# Minibinder variants against a pyridoxamine 5'-phosphate oxidase domain protein

The target is Pyridoxamine 5'-phosphate oxidase putative domain-containing protein, from Pseudomonadota.

Target sequence: MDATASGNQPDAPLLDEARADFITHHVAMNVASCSAARVPSVVRAHGCRVSADRRRVTVFVSVPRAARVIEDLRAGGGIAVVFTLPHTHETLQLKGARADVVPLAPGDDACIRAYVESFVKELVRVHHREALGRAVMSSADEESMGLVFEPNAAFVQTPGPKAGSRLERQP

Starting binder sequence: NDPDDAFDSPEDIFAIAIALAAIAGDDEETKAFFRKKLAELKARRKAGEKLTDEEIITLNGLNFLFGE

All structures, and the effect of every mutation, are computed predictions rather than measurements.

## Helix 1 and the start of helix 2

Trial 1 makes I23->L and E29->Y in the starting binder, and the result is predicted to bind far worse. In helix 1, I23 fits against target A32, S33, C34, I79 and A80, and leucine keeps all of these but C34. In helix 2, tyrosine gives up the salt bridge from E29 to target R38. Either mutation could be responsible, and the starting sequence remains the working design.

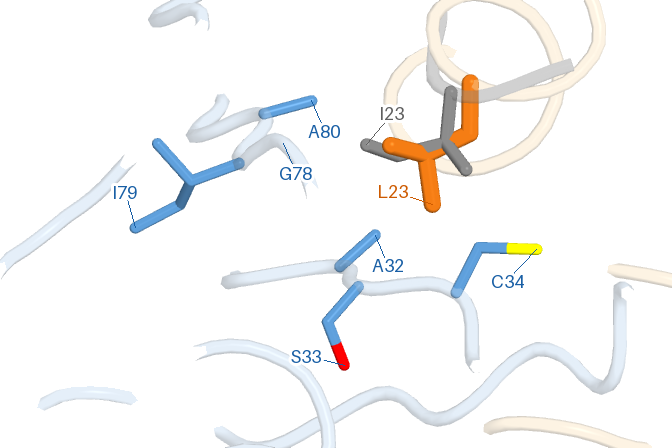
I23->L beside target A32, S33, C34, I79 and A80, with the old side chain gray, the new one orange and target residues blue. Each close-up shows one of several predicted models, with close polar atoms joined by dashes; the text counts only contacts that most of the models share.

Trial 2 tests E29->H alone, and the predicted effect is neutral, so E29 stays. Histidine also loses the salt bridge and only grazes target R38. That charge pair therefore seems dispensable, which shifts suspicion in trial 1 toward the leucine.

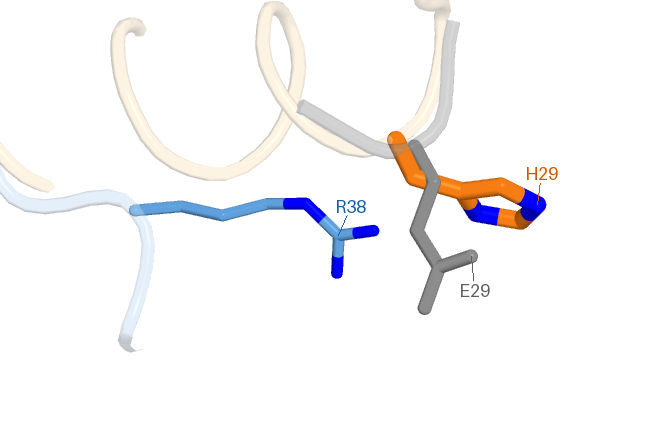
E29->H next to target R38.

Trial 3 introduces F14->R, which is predicted to bind better and enters the working design. The phenylalanine in helix 1 rests against target P159. Arginine preserves that contact and adds a hydrogen bond to the backbone of target Q157. The likely advantage is that its long chain can still lie along the proline while its polar tip donates a bond that phenylalanine cannot.

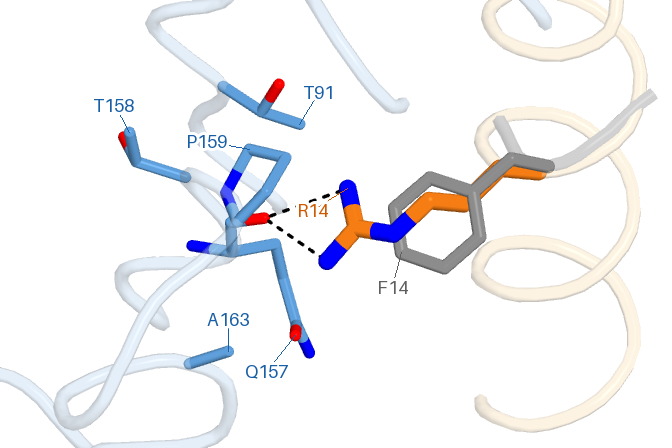
F14->R with target T91, Q157, T158, P159 and A163.

Trial 4 pairs A15->W with I23->L, and the predicted effect is strongly negative, so neither is kept. The small A15 in helix 1 sits against target V82, whereas tryptophan meets target A28, T84 and P86. Nearby, binder D12 and I16 lose their contacts with target N30, suggesting that the large ring disturbs how the helix is seated. Leucine this time loses target I79. It is common to both large losses so far, though isolated in neither.

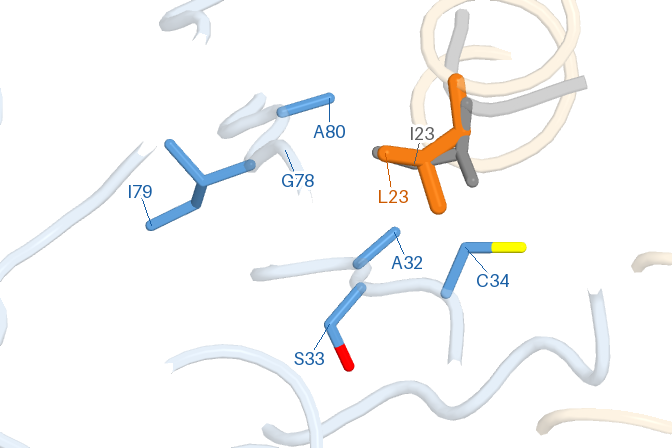
I23->L among target A32, S33, C34, G78, I79 and A80.

## The N-terminal loop, position 64 and the patch around target C34

Trial 5 puts F64->R into helix 3, with about no change in predicted binding, and is not carried forward. Neither side chain makes lasting contact with the target. The hydrogen bond from binder D12 to target N30 disappears here too, so its loss alone is unlikely to explain trial 4.

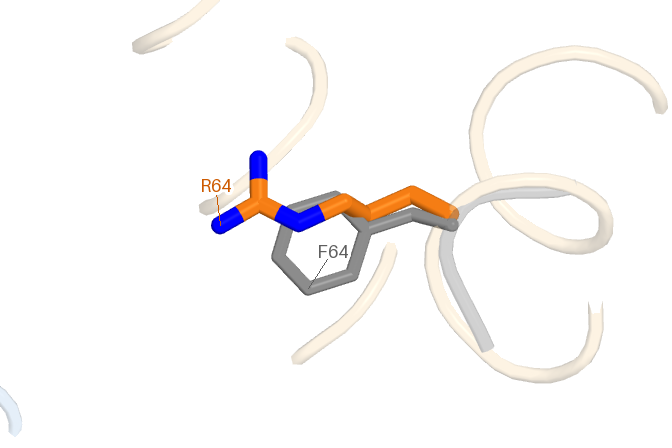
F64->R, with no target residue near enough to draw.

In trial 6, D2->H and P3->Q together have a neutral predicted effect, leaving the working design as it is. Both lie in the binder's N-terminal loop. Position 2 loses a faint contact with target R129, while position 3 begins to brush target L132 and A135. Binder E11 also stops resting against target H89, at no evident net cost.

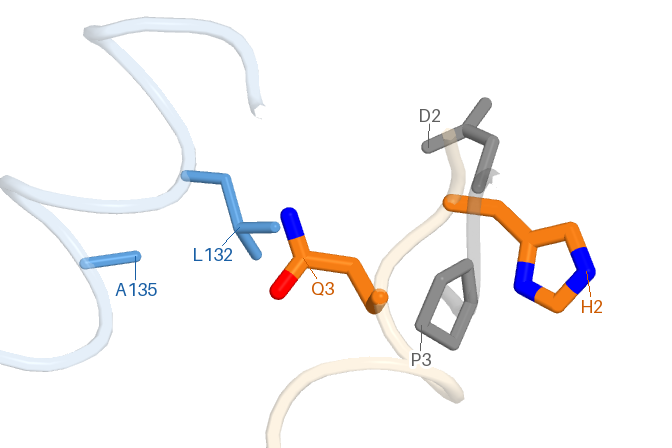
D2->H and P3->Q near target L132 and A135, with the old binder overlaid on the new pose.

Trial 7 combines D4->Q and A6->M; the variant is predicted to bind about as well and is set aside. Position 4 has no stable partner before or after. Methionine trades the alanine's light touch on target L132 for a fuller contact with target H128, but this extra reach from the loop brings no apparent benefit.

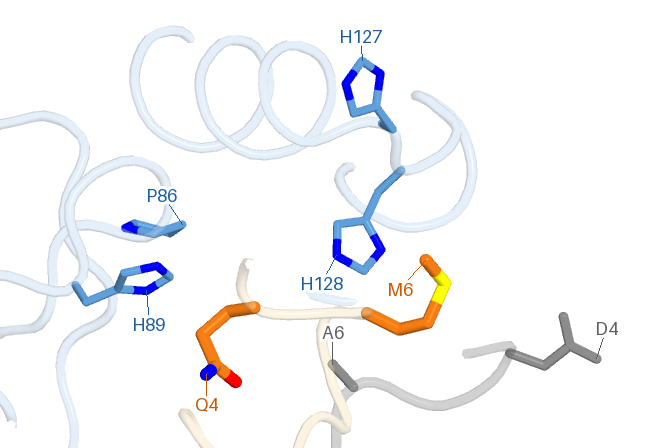
D4->Q and A6->M with target P86, H89, H127 and H128, the old binder superposed on the new pose.

With P3->Q and F34->V, the trial 8 design is predicted to bind far worse and is dropped. F34 in helix 2 spans target C34 and P40, but the shorter valine reaches only P40. Elsewhere, binder L20 shifts from target V42 to P40, and binder I18 and E29 lose packing against target Q93 and R38, respectively. Since P3->Q is tolerated in trial 6 and has no stable contact here, removal of the aromatic ring is the likelier cause.

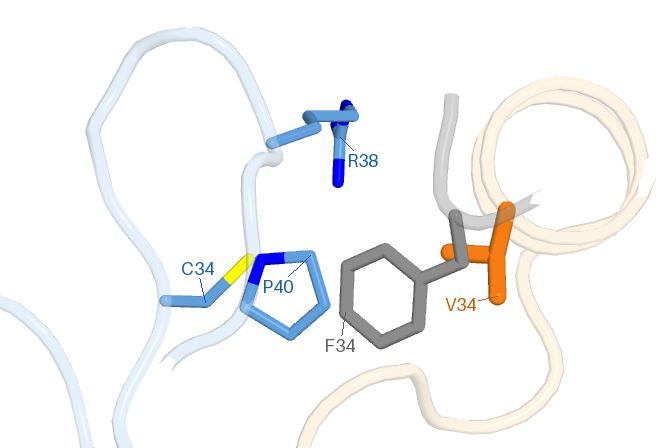
F34->V beside target C34, R38 and P40.

Trial 9 makes D5->T and A6->T, and predicted binding stays about level, so neither is adopted. Position 5 moves from grazing target L132 to lying against target A135, while position 6 still just skims L132. Again, a new loop contact seems to count for little.

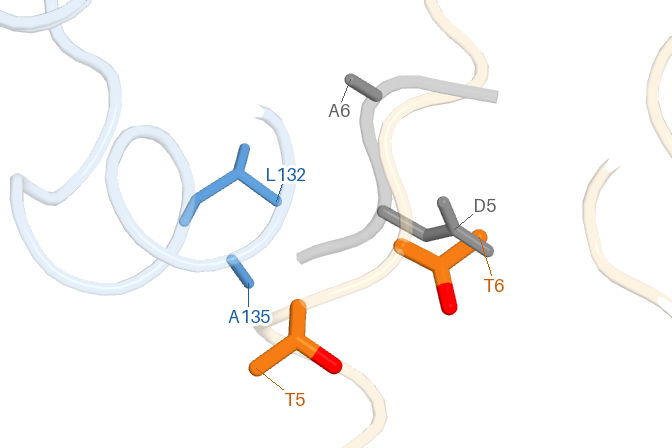
D5->T and A6->T near target L132 and A135, with the old binder laid over the new pose.

Trial 10 joins A6->L to I23->T, for a neutral predicted effect and no change to the working design. Leucine in the loop finds no lasting partner. Threonine holds target A32 and S33 but lets go of C34, I79 and A80, and binder L20 loses target V42. Because threonine sheds more of this patch than leucine does, lost contacts alone cannot explain trials 1 and 4. Shape may matter more: threonine and isoleucine both branch at the beta carbon, whereas leucine branches farther out.

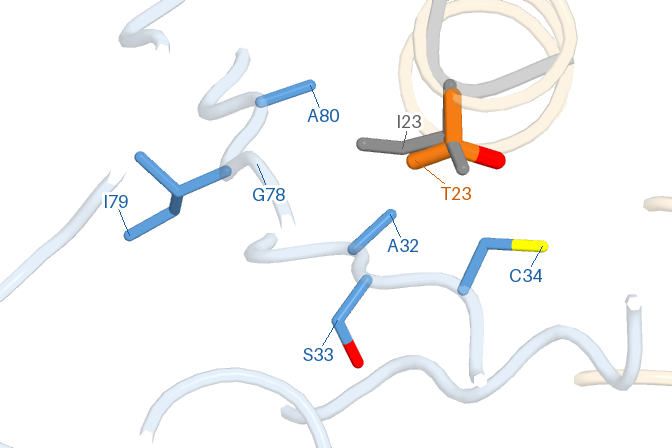
I23->T with target A32, S33, C34, G78, I79 and A80.

## The binder's face against the target strands

For trial 11, E11->K with I18->H, the predicted effect is negative and both are discarded. In helix 1, lysine keeps the glutamate's hydrogen bond to target H89 but loses target T84. I18 lies against target V82, Q93 and Q157, of which histidine retains only Q157. A polar ring plausibly suits the surface around that valine less well than isoleucine does, although the charge reversal at position 11 may also contribute.

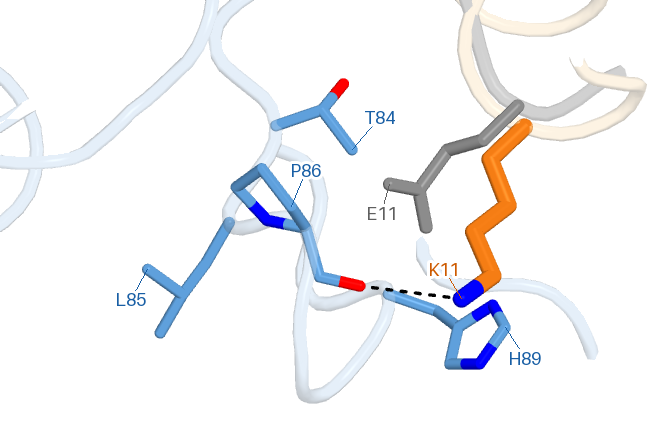
E11->K beside target T84, L85, P86 and H89.

Trial 12 brings in K37->F and T58->F, a pair that is predicted to bind worse and is not retained. K37 in helix 2 runs along target V39 and P40, and its replacement keeps only P40. In helix 3, T58 scarcely reaches the target, while F58 presses on target P40, S41 and V42. Binder I16 and I57 both lose target V42, so the new ring may be displacing existing contacts as it makes its own.

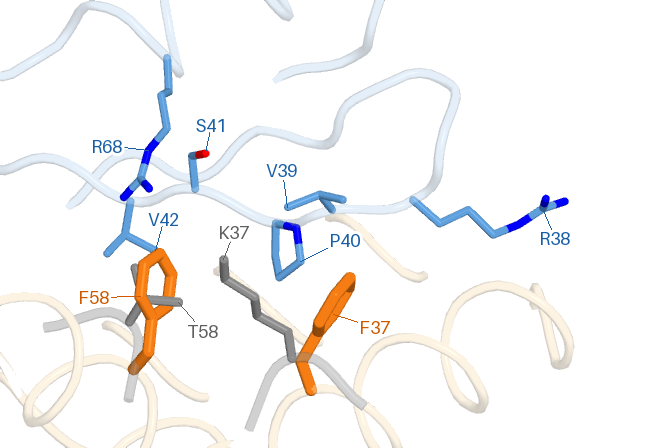
K37->F and T58->F with target R38, V39, P40, S41, V42 and R68.

Trial 13 tests I23->F and E54->G, and the predicted effect is negative, so the working design stands. Phenylalanine covers the whole isoleucine patch plus target G78, while glycine in helix 3 loses a marginal contact with target R65. Binder T30 loses its hydrogen bond to target R38, and binder K37 comes near the similarly charged target R68. The ring may be too bulky, or glycine may destabilize the helix; this trial cannot separate the two.

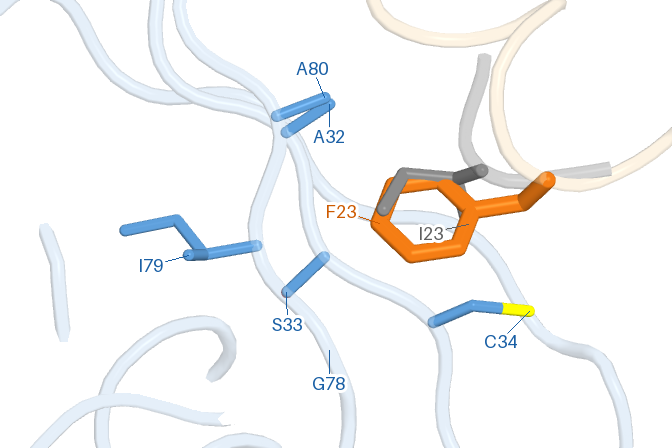
I23->F among target A32, S33, C34, G78, I79 and A80.

Trial 14 makes the single mutation L20->H, which is predicted to bind far worse and is rejected. L20 in helix 1 makes a hydrophobic contact with target V42. The histidine variant cannot be placed reliably on the target, so its contacts are unknown. A reasonable inference is that this nonpolar site cannot accommodate a polar ring.

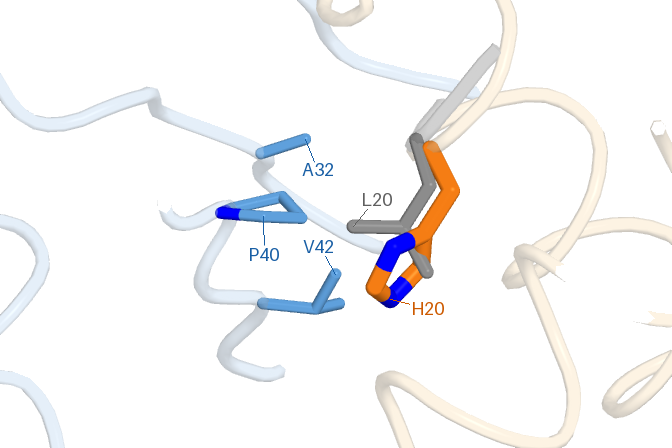
L20->H with target A32, P40 and V42.

In trial 15, E11->D and I16->K leave predicted binding about the same, and neither goes forward. Aspartate reproduces the glutamate's contacts with target T84 and H89. Lysine, like isoleucine, lies against target N30 and V42, and it adds a hydrogen bond to N30, but its charge sits near target R44. New salt bridges from binder D8 to target R44 and from binder D5 to target R65 may offset that repulsion.

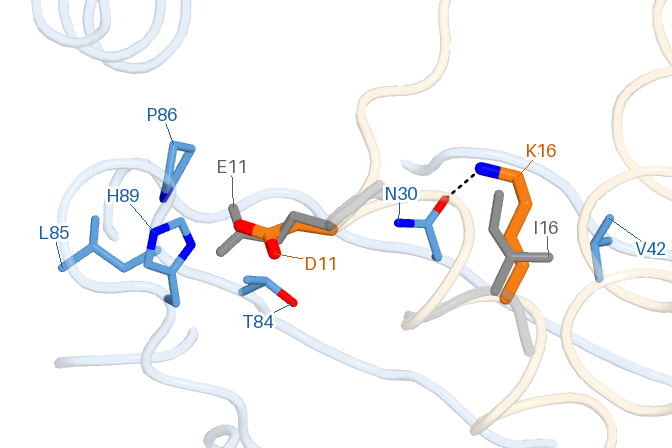
E11->D and I16->K with target N30, V42, T84 and H89.

## Helices 2 and 3

Trial 16 tries E29->F, whose predicted effect is neutral, so the glutamate remains. The ring rests against target R38 but cannot form a salt bridge. Together with the histidine variant, this suggests that position 29 needs no negative charge and tolerates an aromatic side chain.

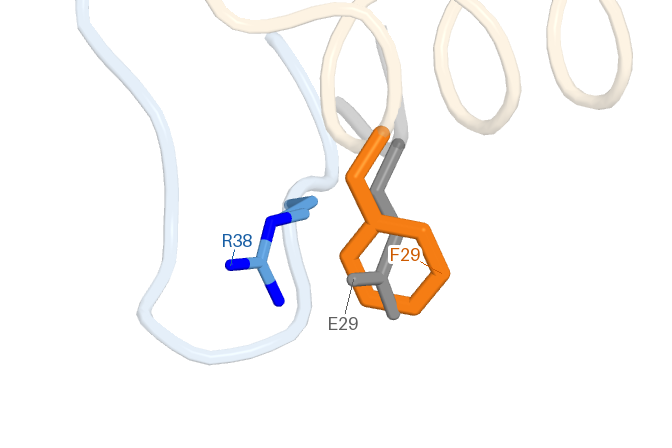
E29->F next to target R38.

Trial 17 combines F33->G with I57->M; the design is predicted to bind better, and both join the working design. Glycine gives up most of the phenylalanine's contact with target R38. In helix 3, I57 meets only target V42, whereas the longer, flexible methionine extends along V42, V43 and R44. Binder D53 also gains a salt bridge to target R65, and binder E54 and L20 reach target V43 and A32, respectively. Closer seating of helix 3 is a plausible explanation, but neither mutation is tested alone.

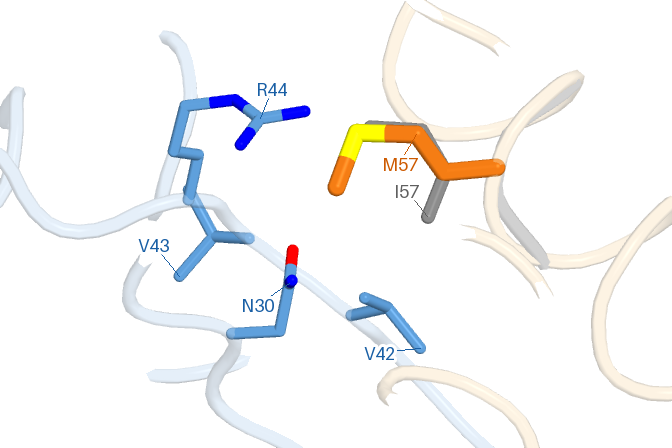
I57->M with target N30, V42, V43 and R44.

Trial 18 applies F64->R to this updated working design, and the predicted effect is neutral, so it is left out. As in trial 5, neither residue engages the target consistently. Binder L20 loses its contact with target A32 without an evident penalty.

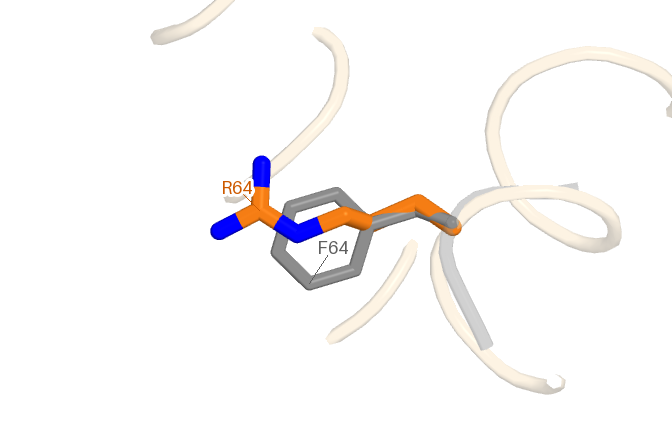
F64->R, with no target residue within drawing range.

## The whole interface

The best design in the series is that of trial 17, carrying F14->R, F33->G and I57->M. It is predicted to bind far better than the starting binder, and its interface is modelled with confidence.

Final binder sequence: NDPDDAFDSPEDIRAIAIALAAIAGDDEETKAGFRKKLAELKARRKAGEKLTDEEIMTLNGLNFLFGE

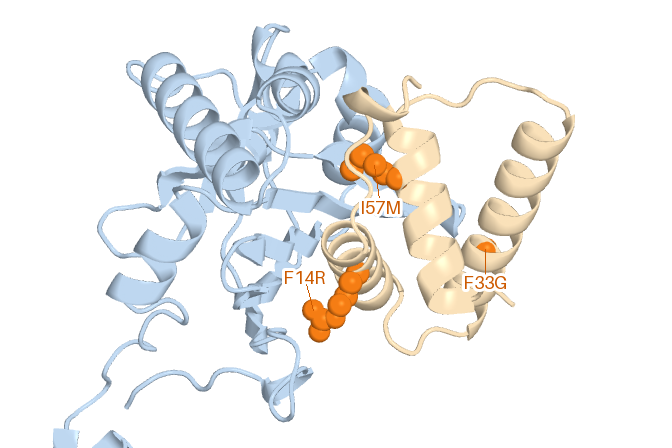
The final complex, with the target pale blue, the binder pale orange and the side chains that differ from the start as orange spheres.

The predictions favor a closely fitted hydrophobic face against the target's strands. In binder helix 1, this means a small A15 and an aliphatic I18 over target V82, a nonpolar L20 at target V42, and probably a beta-branched residue at position 23 by target A32 and S33. Helix 2 appears to need aromatic F34 against target C34 and P40. Of these positions, only 20 is tested alone. In helix 3, methionine at 57 along target V42 to R44 is favored, at least alongside binder G33.

Around this face, the clearest predicted gain comes from binder R14, which combines contact with target P159 and a hydrogen bond to the target Q157 backbone. Either acidic residue seems to serve at binder position 11 by target H89, and position 16 accepts lysine in the company of D11. Binder positions 29 and 64 and the N-terminal loop tolerate change but show no gain.

The predictions argue against histidine at binder position 20 and, less certainly because the mutations come in pairs, against leucine or phenylalanine at 23, valine at 34, histidine at 18, and large rings at 15 or 58. Extra contacts from a bulky side chain seem to help little when its neighbors lose theirs.